The binder, a nanobody, covered a surface of a bacterial nucleotidyltransferase domain-containing protein where helices rich in charged side chains met loops bearing a tryptophan and several other nonpolar residues. All structures and outcomes described here were computed, so statements about binding express the predicted quality of an interface, untested by experiment.

Target sequence: MPRAATPLGEKDFLRGPDSSVPRGSVPIEDVYRQIAEFAREAGARRVILFGSRARGTNRPKSDIDLAIEGCPDFYALYDRLQDELWSLLELDIVNLDGHVSDELRREIARDGKVLYESEDA

Starting nanobody: EVQLVESGGGLVQPGGSLRLSCAASGFTVIASFTGWFRQAPGQEREFVAAIRLFGGSTDYSDSAEGRFTISRDNAKNTVYLQMNSLKPEDTGVYFCARARGPRGEGVYYVWGQGTQVTVSS

The two are predicted to dock like this:
């Protein structure tokens, strides 16, 4: 049996019939579940949704505002969220282990909804 | 160490059935968009079927619709392709692949090694 004739690389994106390209959004609840799964795999301690979506005042196309705490490699999780999350919505991602204004910390504490928290500290 | 490993290929007579498996490691299939592709010798790789994250909605190529079923077993972290009513034109190497999100370049970027399906008298 011959090996695959085409090496996988820059041409791994395949265009075919209209159904061959991932299309459309998924329900926002599934996006939140995906964020939680990425956070778990990255070893983050907690991920918090804040902003208009957490308050319930968002429009359908409002940003997803996330605060991340205790992530061993914050930038790896950040990049994965930007590249692999099944959403076209803009992400605003804050590292709670970094420099965060007092005002923003109060907003997150007031409005935040926990999307993911590790079982153990 | 993200990997996809296909199995279940073989030789089958026209009208027969096969079930392909795509075992994943290094990531969770329920939180990913996973597709099946196939490639006949001298041809471009073509889309066969895909299953979306969580809710599990599916897409099929015209040639697969009605005959093939994509599914997943989250406990085994495995995606399946059940192929019924096989025809000689279904012959080829079958690959599973994981997609990026809709904003990422290269929609399918992690590929398995493939499993050979041969439909012949």
């Amino acid at each position: 049996m011959p090996r695959a004739a085409t090496p996988l690389g820059e041409k791994d994106f395949l265009r075919g019939p209209d159904s061959s390209v991932p299309r459309g959004s998924v329900p926002i609840e599934d996006v939140y579940r995906q964020i939680a799964e990425f956070a778990r795999e990255a070893g983050a301690r907690r991920v918090i949704l804040f902003g208009s979506r957490a308050r319930g005042t968002n429009r359908p196309k409002s940003d997803i505002d996330l605060a991340i705490e205790g992530c061993p490699d914050f930038y790896a999780l950040y990049d994965r969220l930007q590249d692999e999350l099944w959403s076209l919505l803009e992400l605003d991602i804050v590292n709670l282990d970094g420099h965060v204004s007092d005002e923003l910390r109060r907003e997150i504490a007031r409005d935040g909804k926990v999307l993911y928290e590790s079982e153990d500290a | 160490e993200v990997q996809l490993v296909e199995s279940g290929g073989g030789l089958v007579q026209p009208g027969g059935s096969l079930r392909l498996s795509c075992a994943a490691s290094g990531f969770t299939v329920i939180a990913s968009f996973t597709g099946w592709f196939r490639q006949a010798p001298g041809q471009e790789r073509e889309f066969v079927a895909a299953i979306r994250l969580f809710g599990g909605s599916t897409d099929y190529s015209d040639s697969a619709e009605g005959r093939f079923t994509i599914s997943r077993d989250n406990a085994k972290n495995t995606v399946y392709l059940q192929m019924n009513s096989l025809k000689p034109e279904d012959t080829g190497v079958y690959f599973c692949a994981r997609a990026r999100g809709p904003r990422g370049e290269g929609v399918y970027y992690v590929w398995g090694q493939g499993t050979q399906v041969t439909v012949s008298s």

Residues are numbered sequentially along each chain, without an antibody scheme. Initially, CDR1 and CDR2 lay against the target helix spanning D30 to E41, while CDR3 followed target residues Q82 to L91. All three loops touched target W86. Each round made substitutions in the current lead, the best design up to that point. Substituted positions always belong to the binder, and their contact partners to the target.

Round 1 changed F to L at position 33 and G to Y at position 101. F33 had rested on target P22 and W86, and G101 had shared a backbone hydrogen bond with D83. Predicted binding was reduced. The variant could not be placed reliably, leaving the cause unresolved.

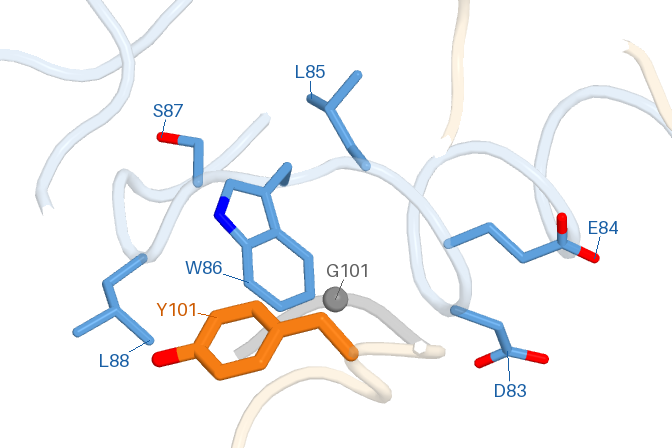
G to Y at position 101 near target D83 to L88, with the old side chain gray, the new one orange and target residues blue. These views use one predicted model apiece and draw its polar contacts as dashes; the text counts only contacts that most of the models share.

Round 2 combined F to K at position 33 with R to E at position 103. F33 had contacted target P22 and W86, while R103 had hydrogen-bonded to Q82 and the backbones of S87 and L89. The predicted loss was large. No dependable pose emerged, but a charge beside nonpolar residues and the removal of arginine's hydrogen-bond donors were both plausible costs.

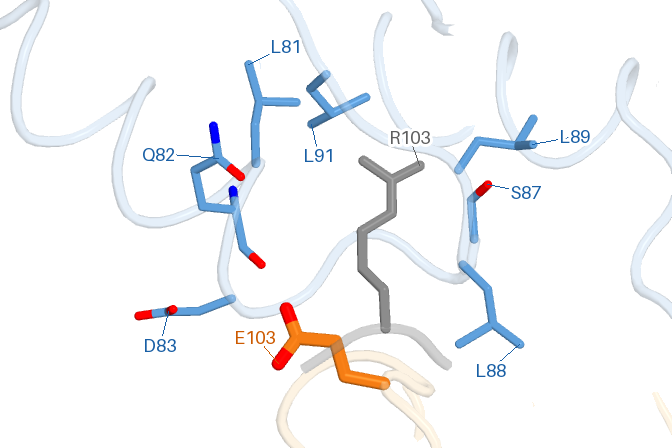
R to E at position 103, with target Q82, S87, L89 and L91.

Round 3 introduced G to E at position 55, G to N at position 106 and Y to V at position 109. G55 had grazed target D30, G106 had lacked a steady partner, and Y109 had hydrogen-bonded to E84. The modelled interface deteriorated sharply. Its geometry was too uncertain to assign a cause, although valine cannot supply tyrosine's hydrogen bond.

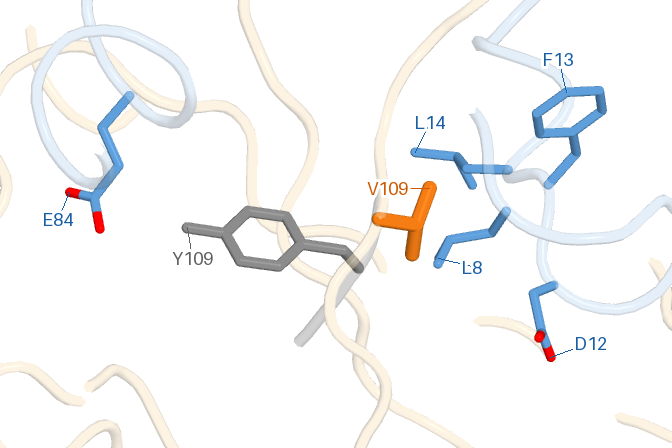
Y to V at position 109, with target F13, L14 and E84.

Round 4 tested G to Y at position 106, which lacked stable contacts, and Y to W at position 108, which had brushed target D12, F13 and P22. Predicted binding was essentially unchanged, and the current lead stayed. Y106 only skimmed V21, and W108 skimmed F13 and G16, suggesting that neither ring found much to grip.

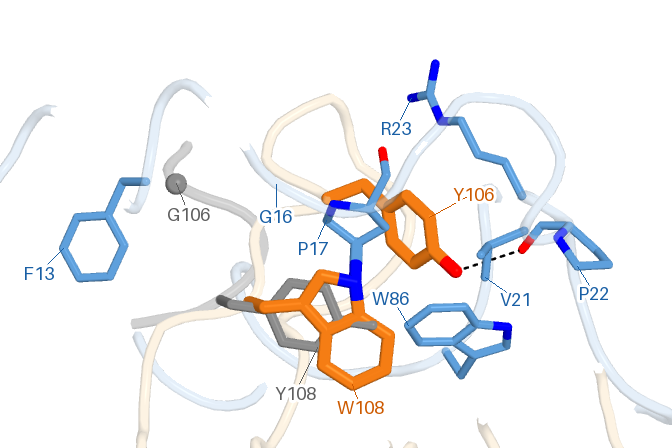
G to Y at position 106 and Y to W at position 108, with target F13, G16 and V21.

Round 5 altered the same loosely engaged pair, with G to M at position 106 and Y to I at position 108. Predicted affinity was much lower. No trustworthy pose was obtained, and the sparse original contacts did not explain the drop.

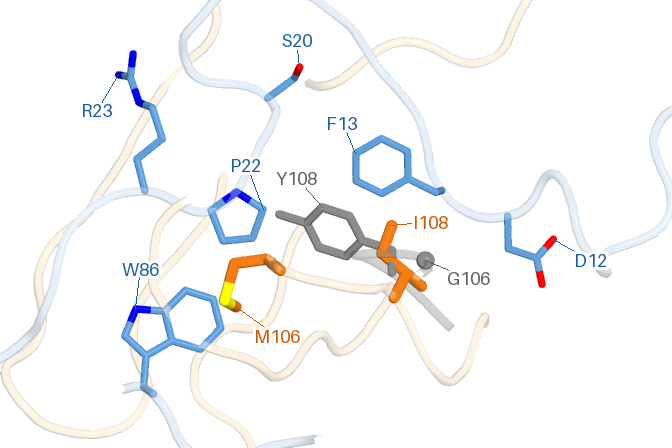
G to M at position 106 and Y to I at position 108, overlaid on the earlier pose near target F13, P22 and W86.

Round 6 paired P to L at position 102 with V to R at position 107. P102 had nestled against target W86, S87 and L88, and V107 against F13. The pair was predicted to be harmful. The binder's placement became uncertain; losing proline's rigidity or valine's nonpolar contact might have contributed.

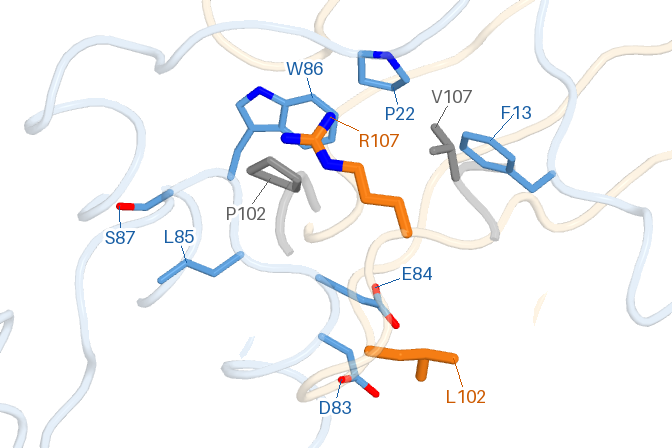
P to L at position 102 and V to R at position 107, overlaid on the earlier pose near target F13, W86 and S87.

Round 7 changed G to R at position 104 and Y to R at position 108. G104 had lightly touched target D83, as Y108 had D12, F13 and P22. The modelled interface improved, and this variant became the current lead. In a shifted pose, R104 formed a salt bridge with D83, binder R103 gained packing against D83 and L85, and R108 had no steady partner. Positive charge probably suited this acidic patch, although the substitutions were not separated.

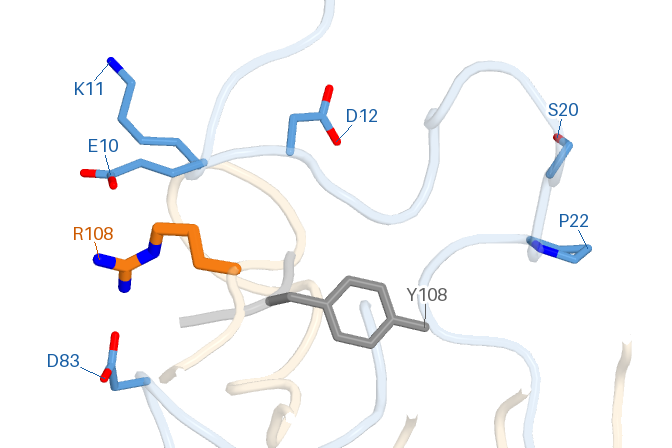
Y to R at position 108, with target E10, D12, P22 and D83.

Round 8 brought A to S at position 31, F to V at position 33 and R to Y at position 52. In the current lead, A31 had contacted target Q34 and E37, F33 had lain on V21 and W86, and R52 had grazed S25 and V26. The result was a predicted gain, and all three were carried forward. As the pose adjusted, S31 preserved alanine's contacts, V33 retained W86, and Y52 settled against V26 and W86. An aromatic ring plausibly matched that nonpolar patch better than arginine had.

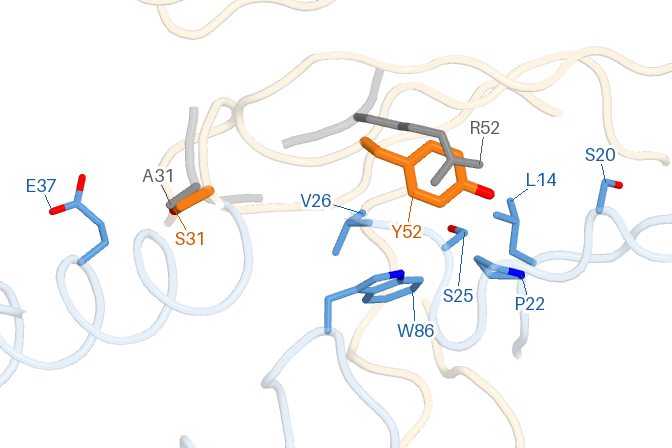
R to Y at position 52 and A to S at position 31, with target V26, E37 and W86.

Round 9 tried R to I at position 98, A to I at position 99 and R to S at position 103. R98 had formed a salt bridge with target E84, A99 had touched W86, and R103 had hydrogen-bonded to Q82, S87 and L89. Predicted affinity was lower. I99 still met W86, but I98 and S103 had no lasting contacts, and binder R104 lost its salt bridge. The missing polar network was the likely cost.

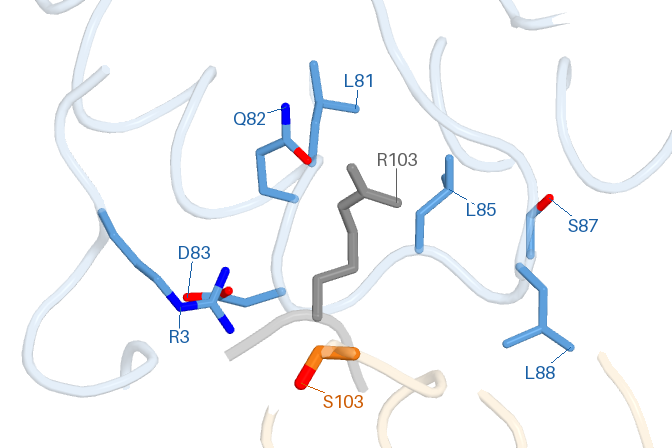
R to S at position 103, with target Q82, D83, L85 and S87.

Round 10 made three substitutions: L to Q at position 53, G to N at position 55 and G to W at position 106. L53 had sat among target V26, D30, Q34 and W86, the G55 backbone had bonded to D30, and G106 had been unengaged. Predicted binding was greatly reduced. Q53 kept V26 and hydrogen-bonded to Q34, N55 kept the backbone bond, and W106 reached R15. Losing leucine's packing against W86 may have outweighed the additions.

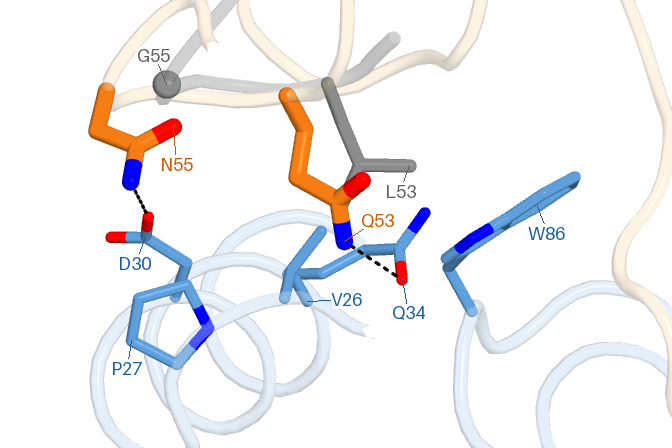
L to Q at position 53 and G to N at position 55, with target V26, D30, Q34 and W86.

Round 11 changed Y to S at position 52, L to F at position 53 and V to A at position 107. Y52 and L53 had both covered target V26 and W86, while V107 had brushed F13, L14 and W86. A large predicted loss followed. S52 and A107 lacked steady contacts, F53 missed leucine's contact with Q34, and binder G55 lost its bond to D30. Removing one ring and adding another next door probably spoiled the fit of CDR2.

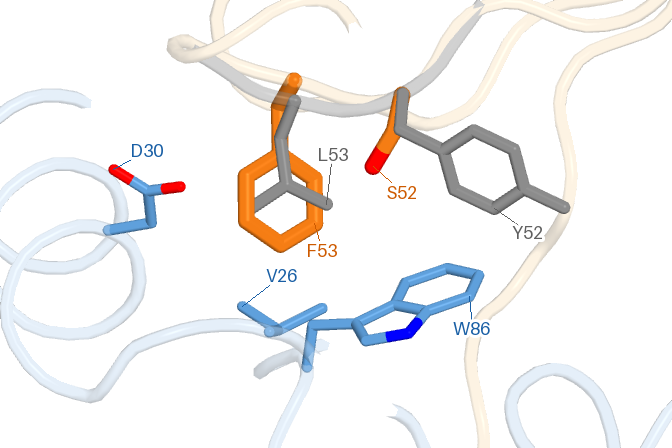
Y to S at position 52 and L to F at position 53 near target V26, D30 and W86, with the old binder overlaid on the new pose.

Round 12 combined L to P at position 53 with R to A at position 100. L53 had packed against target V26, D30, Q34 and W86, whereas R100 had only skimmed D83 and E84. The modelled interface deteriorated. Both new residues made only glancing contacts, suggesting that proline could not fill leucine's space.

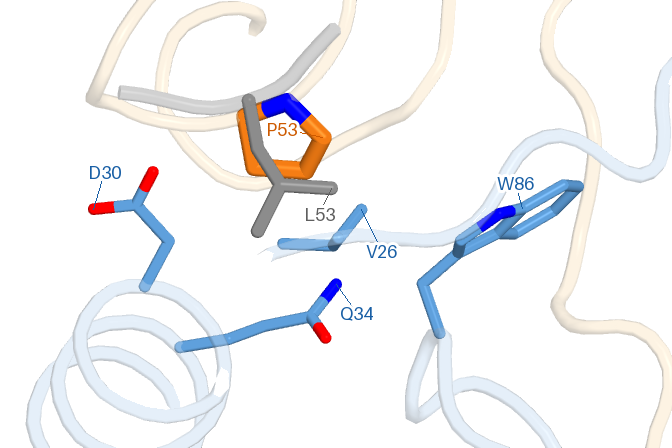
L to P at position 53, with target V26, D30, Q34 and W86.

Round 13 introduced R to K at position 98, G to E at position 106 and R to S at position 108. R98 had paired with target E84, G106 had lacked a partner, and R108 had grazed F13. The set was predicted to be harmless but was not adopted. K98 preserved the salt bridge, E106 brushed K11, and S108 made no stable contact. Lysine's charge apparently sufficed.

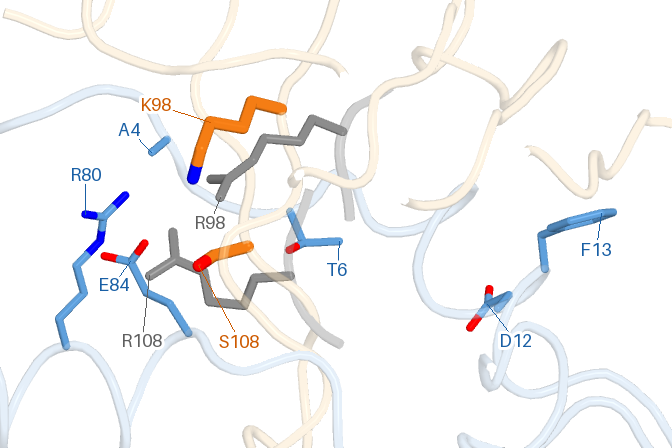
R to K at position 98 and R to S at position 108, with target F13, R80 and E84.

Round 14 tested S to Y at position 32, R to L at position 100 and E to S at position 105. S32 and E105 had lacked steady contacts, and R100 had lightly touched target D83 and E84. Predicted binding was improved, making this the current lead. Y32 lay against F38 and hydrogen-bonded to E41 and R80, L100 packed against E84, and S105 grazed D83. In the shifted pose, binder G101 gained a backbone bond to E84, while binder R98 lost its salt bridge. Tyrosine's reach across two helices probably helped, though the credit belonged to the set.

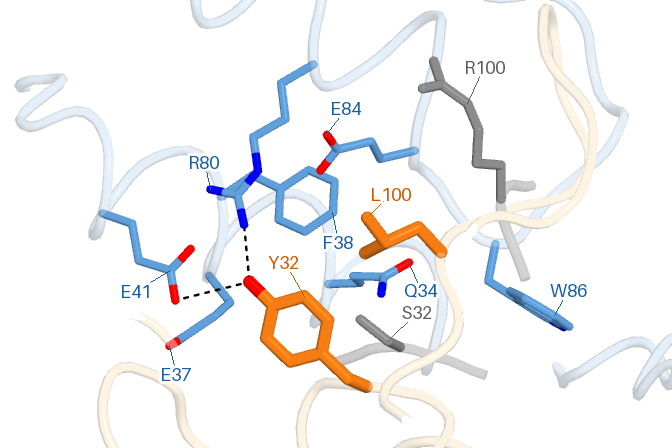
S to Y at position 32 and R to L at position 100, with target F38, E41, R80 and E84.

Round 15 changed S to A at position 31, R to V at position 104 and R to Q at position 108. S31 had contacted target Q34 and E37; by then R104 had salt bridges to D79 and D83, and R108 to E84. Predicted binding was about unchanged, and the current lead was retained. A31 kept serine's contacts, V104 rested on D83, and Q108 skimmed T6 and L14. The salt bridges thus seemed dispensable, perhaps partly because R104 had also sat near the like charge of target R3.

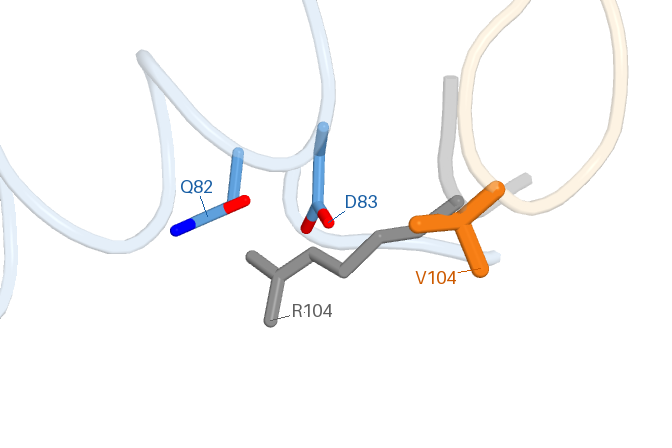
R to V at position 104 near target Q82 and D83, with the old binder overlaid on the new pose.

Round 16 brought Y to H at position 52, G to A at position 101 and R to H at position 104. Y52 had engaged target G24, V26 and W86, G101 the backbone of E84, and R104 both D79 and D83. Predicted affinity was far lower. Both histidines made only faint contacts, and A101 touched E84 and L85 without the backbone bond. Weaker CDR2 packing and a disturbed CDR3 backbone could each have contributed.

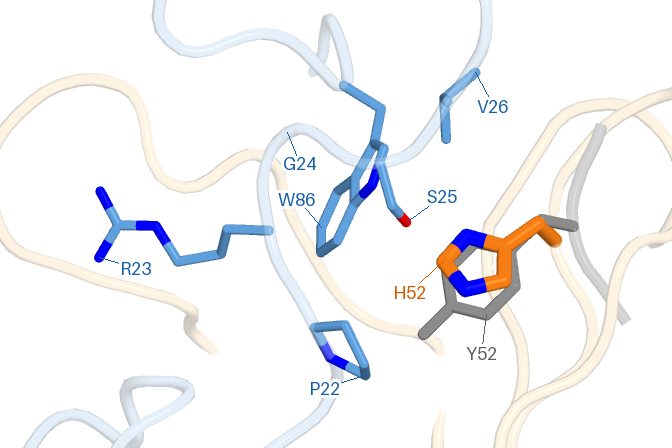
Y to H at position 52, with target P22, G24, V26 and W86.

Round 17 tried Y to N at position 32, R to F at position 103 and S to R at position 105. Y32 had linked target F38, E41 and R80, R103 had bonded to Q82, S87 and L89, and S105 had brushed D83. The outcome was a predicted loss. N32 disengaged, F103 lay against R23, W86, S87 and L88, and R105 took over the D83 salt bridge from binder R104. The new packing apparently could not replace the lost hydrogen bonds.

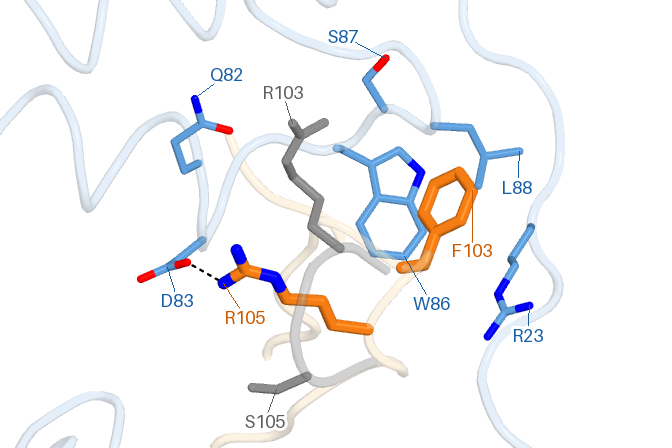
R to F at position 103 and S to R at position 105 near target R23, D83 and W86, with the old binder overlaid on the new pose.

Round 18 paired L to P at position 53 with R to Y at position 104. L53 had fitted among target V26, D30, Q34 and W86, and R104 had paired with D79 and D83. The modelled interface deteriorated severely. Y104 packed against D83 and hydrogen-bonded to it, but P53 scarcely reached the target. Lost leucine packing was again a likely cause, although the contacts did not establish why the drop exceeded that of round 12.

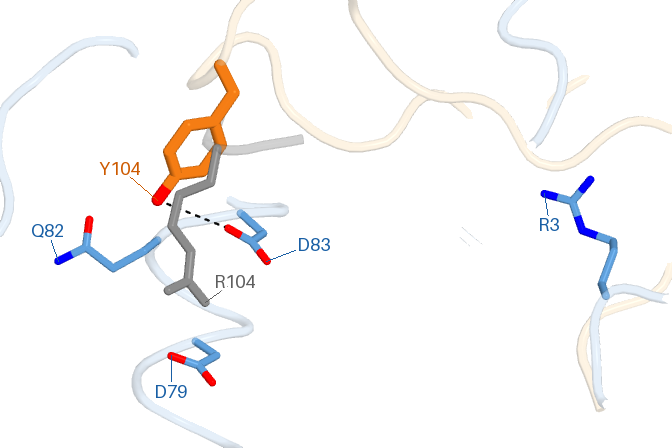
R to Y at position 104, with target R3, D79, Q82 and D83.

The best design overall came from round 14 and carried the substitutions of rounds 7, 8 and 14. Its interface was modelled with confidence, and its predicted binding was greatly improved over the start.

Final nanobody: EVQLVESGGGLVQPGGSLRLSCAASGFTVISYVTGWFRQAPGQEREFVAAIYLFGGSTDYSDSAEGRFTISRDNAKNTVYLQMNSLKPEDTGVYFCARALGPRRSGVRYVWGQGTQVTVSS

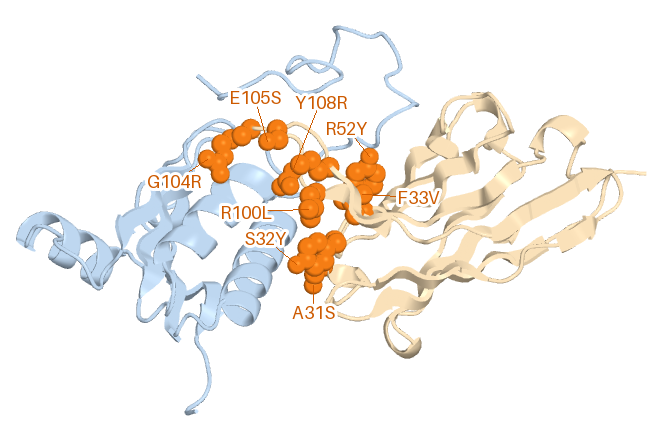
The final complex, with the target pale blue, the binder pale orange and side chains that differ from the start as orange spheres.

Overall, the predictions favored a binder that surrounded target W86 with nonpolar and aromatic side chains, here V33, Y52, L53, A99, P102 and V107. They also favored tyrosine at binder position 32 to span target F38, E41 and R80, leucine at 100 and glycine at 101 against target E84, and arginine at 103 to donate hydrogen bonds to the target backbone. Position 104 accommodated arginine or valine beside target D83, and position 108 tolerated several side chains. Because substitutions always came in groups, these preferences remained inferences. The changes most consistently disfavored in the predictions were replacing binder L53 with a polar, aromatic or proline residue, shrinking Y52, and giving up G101 or R103.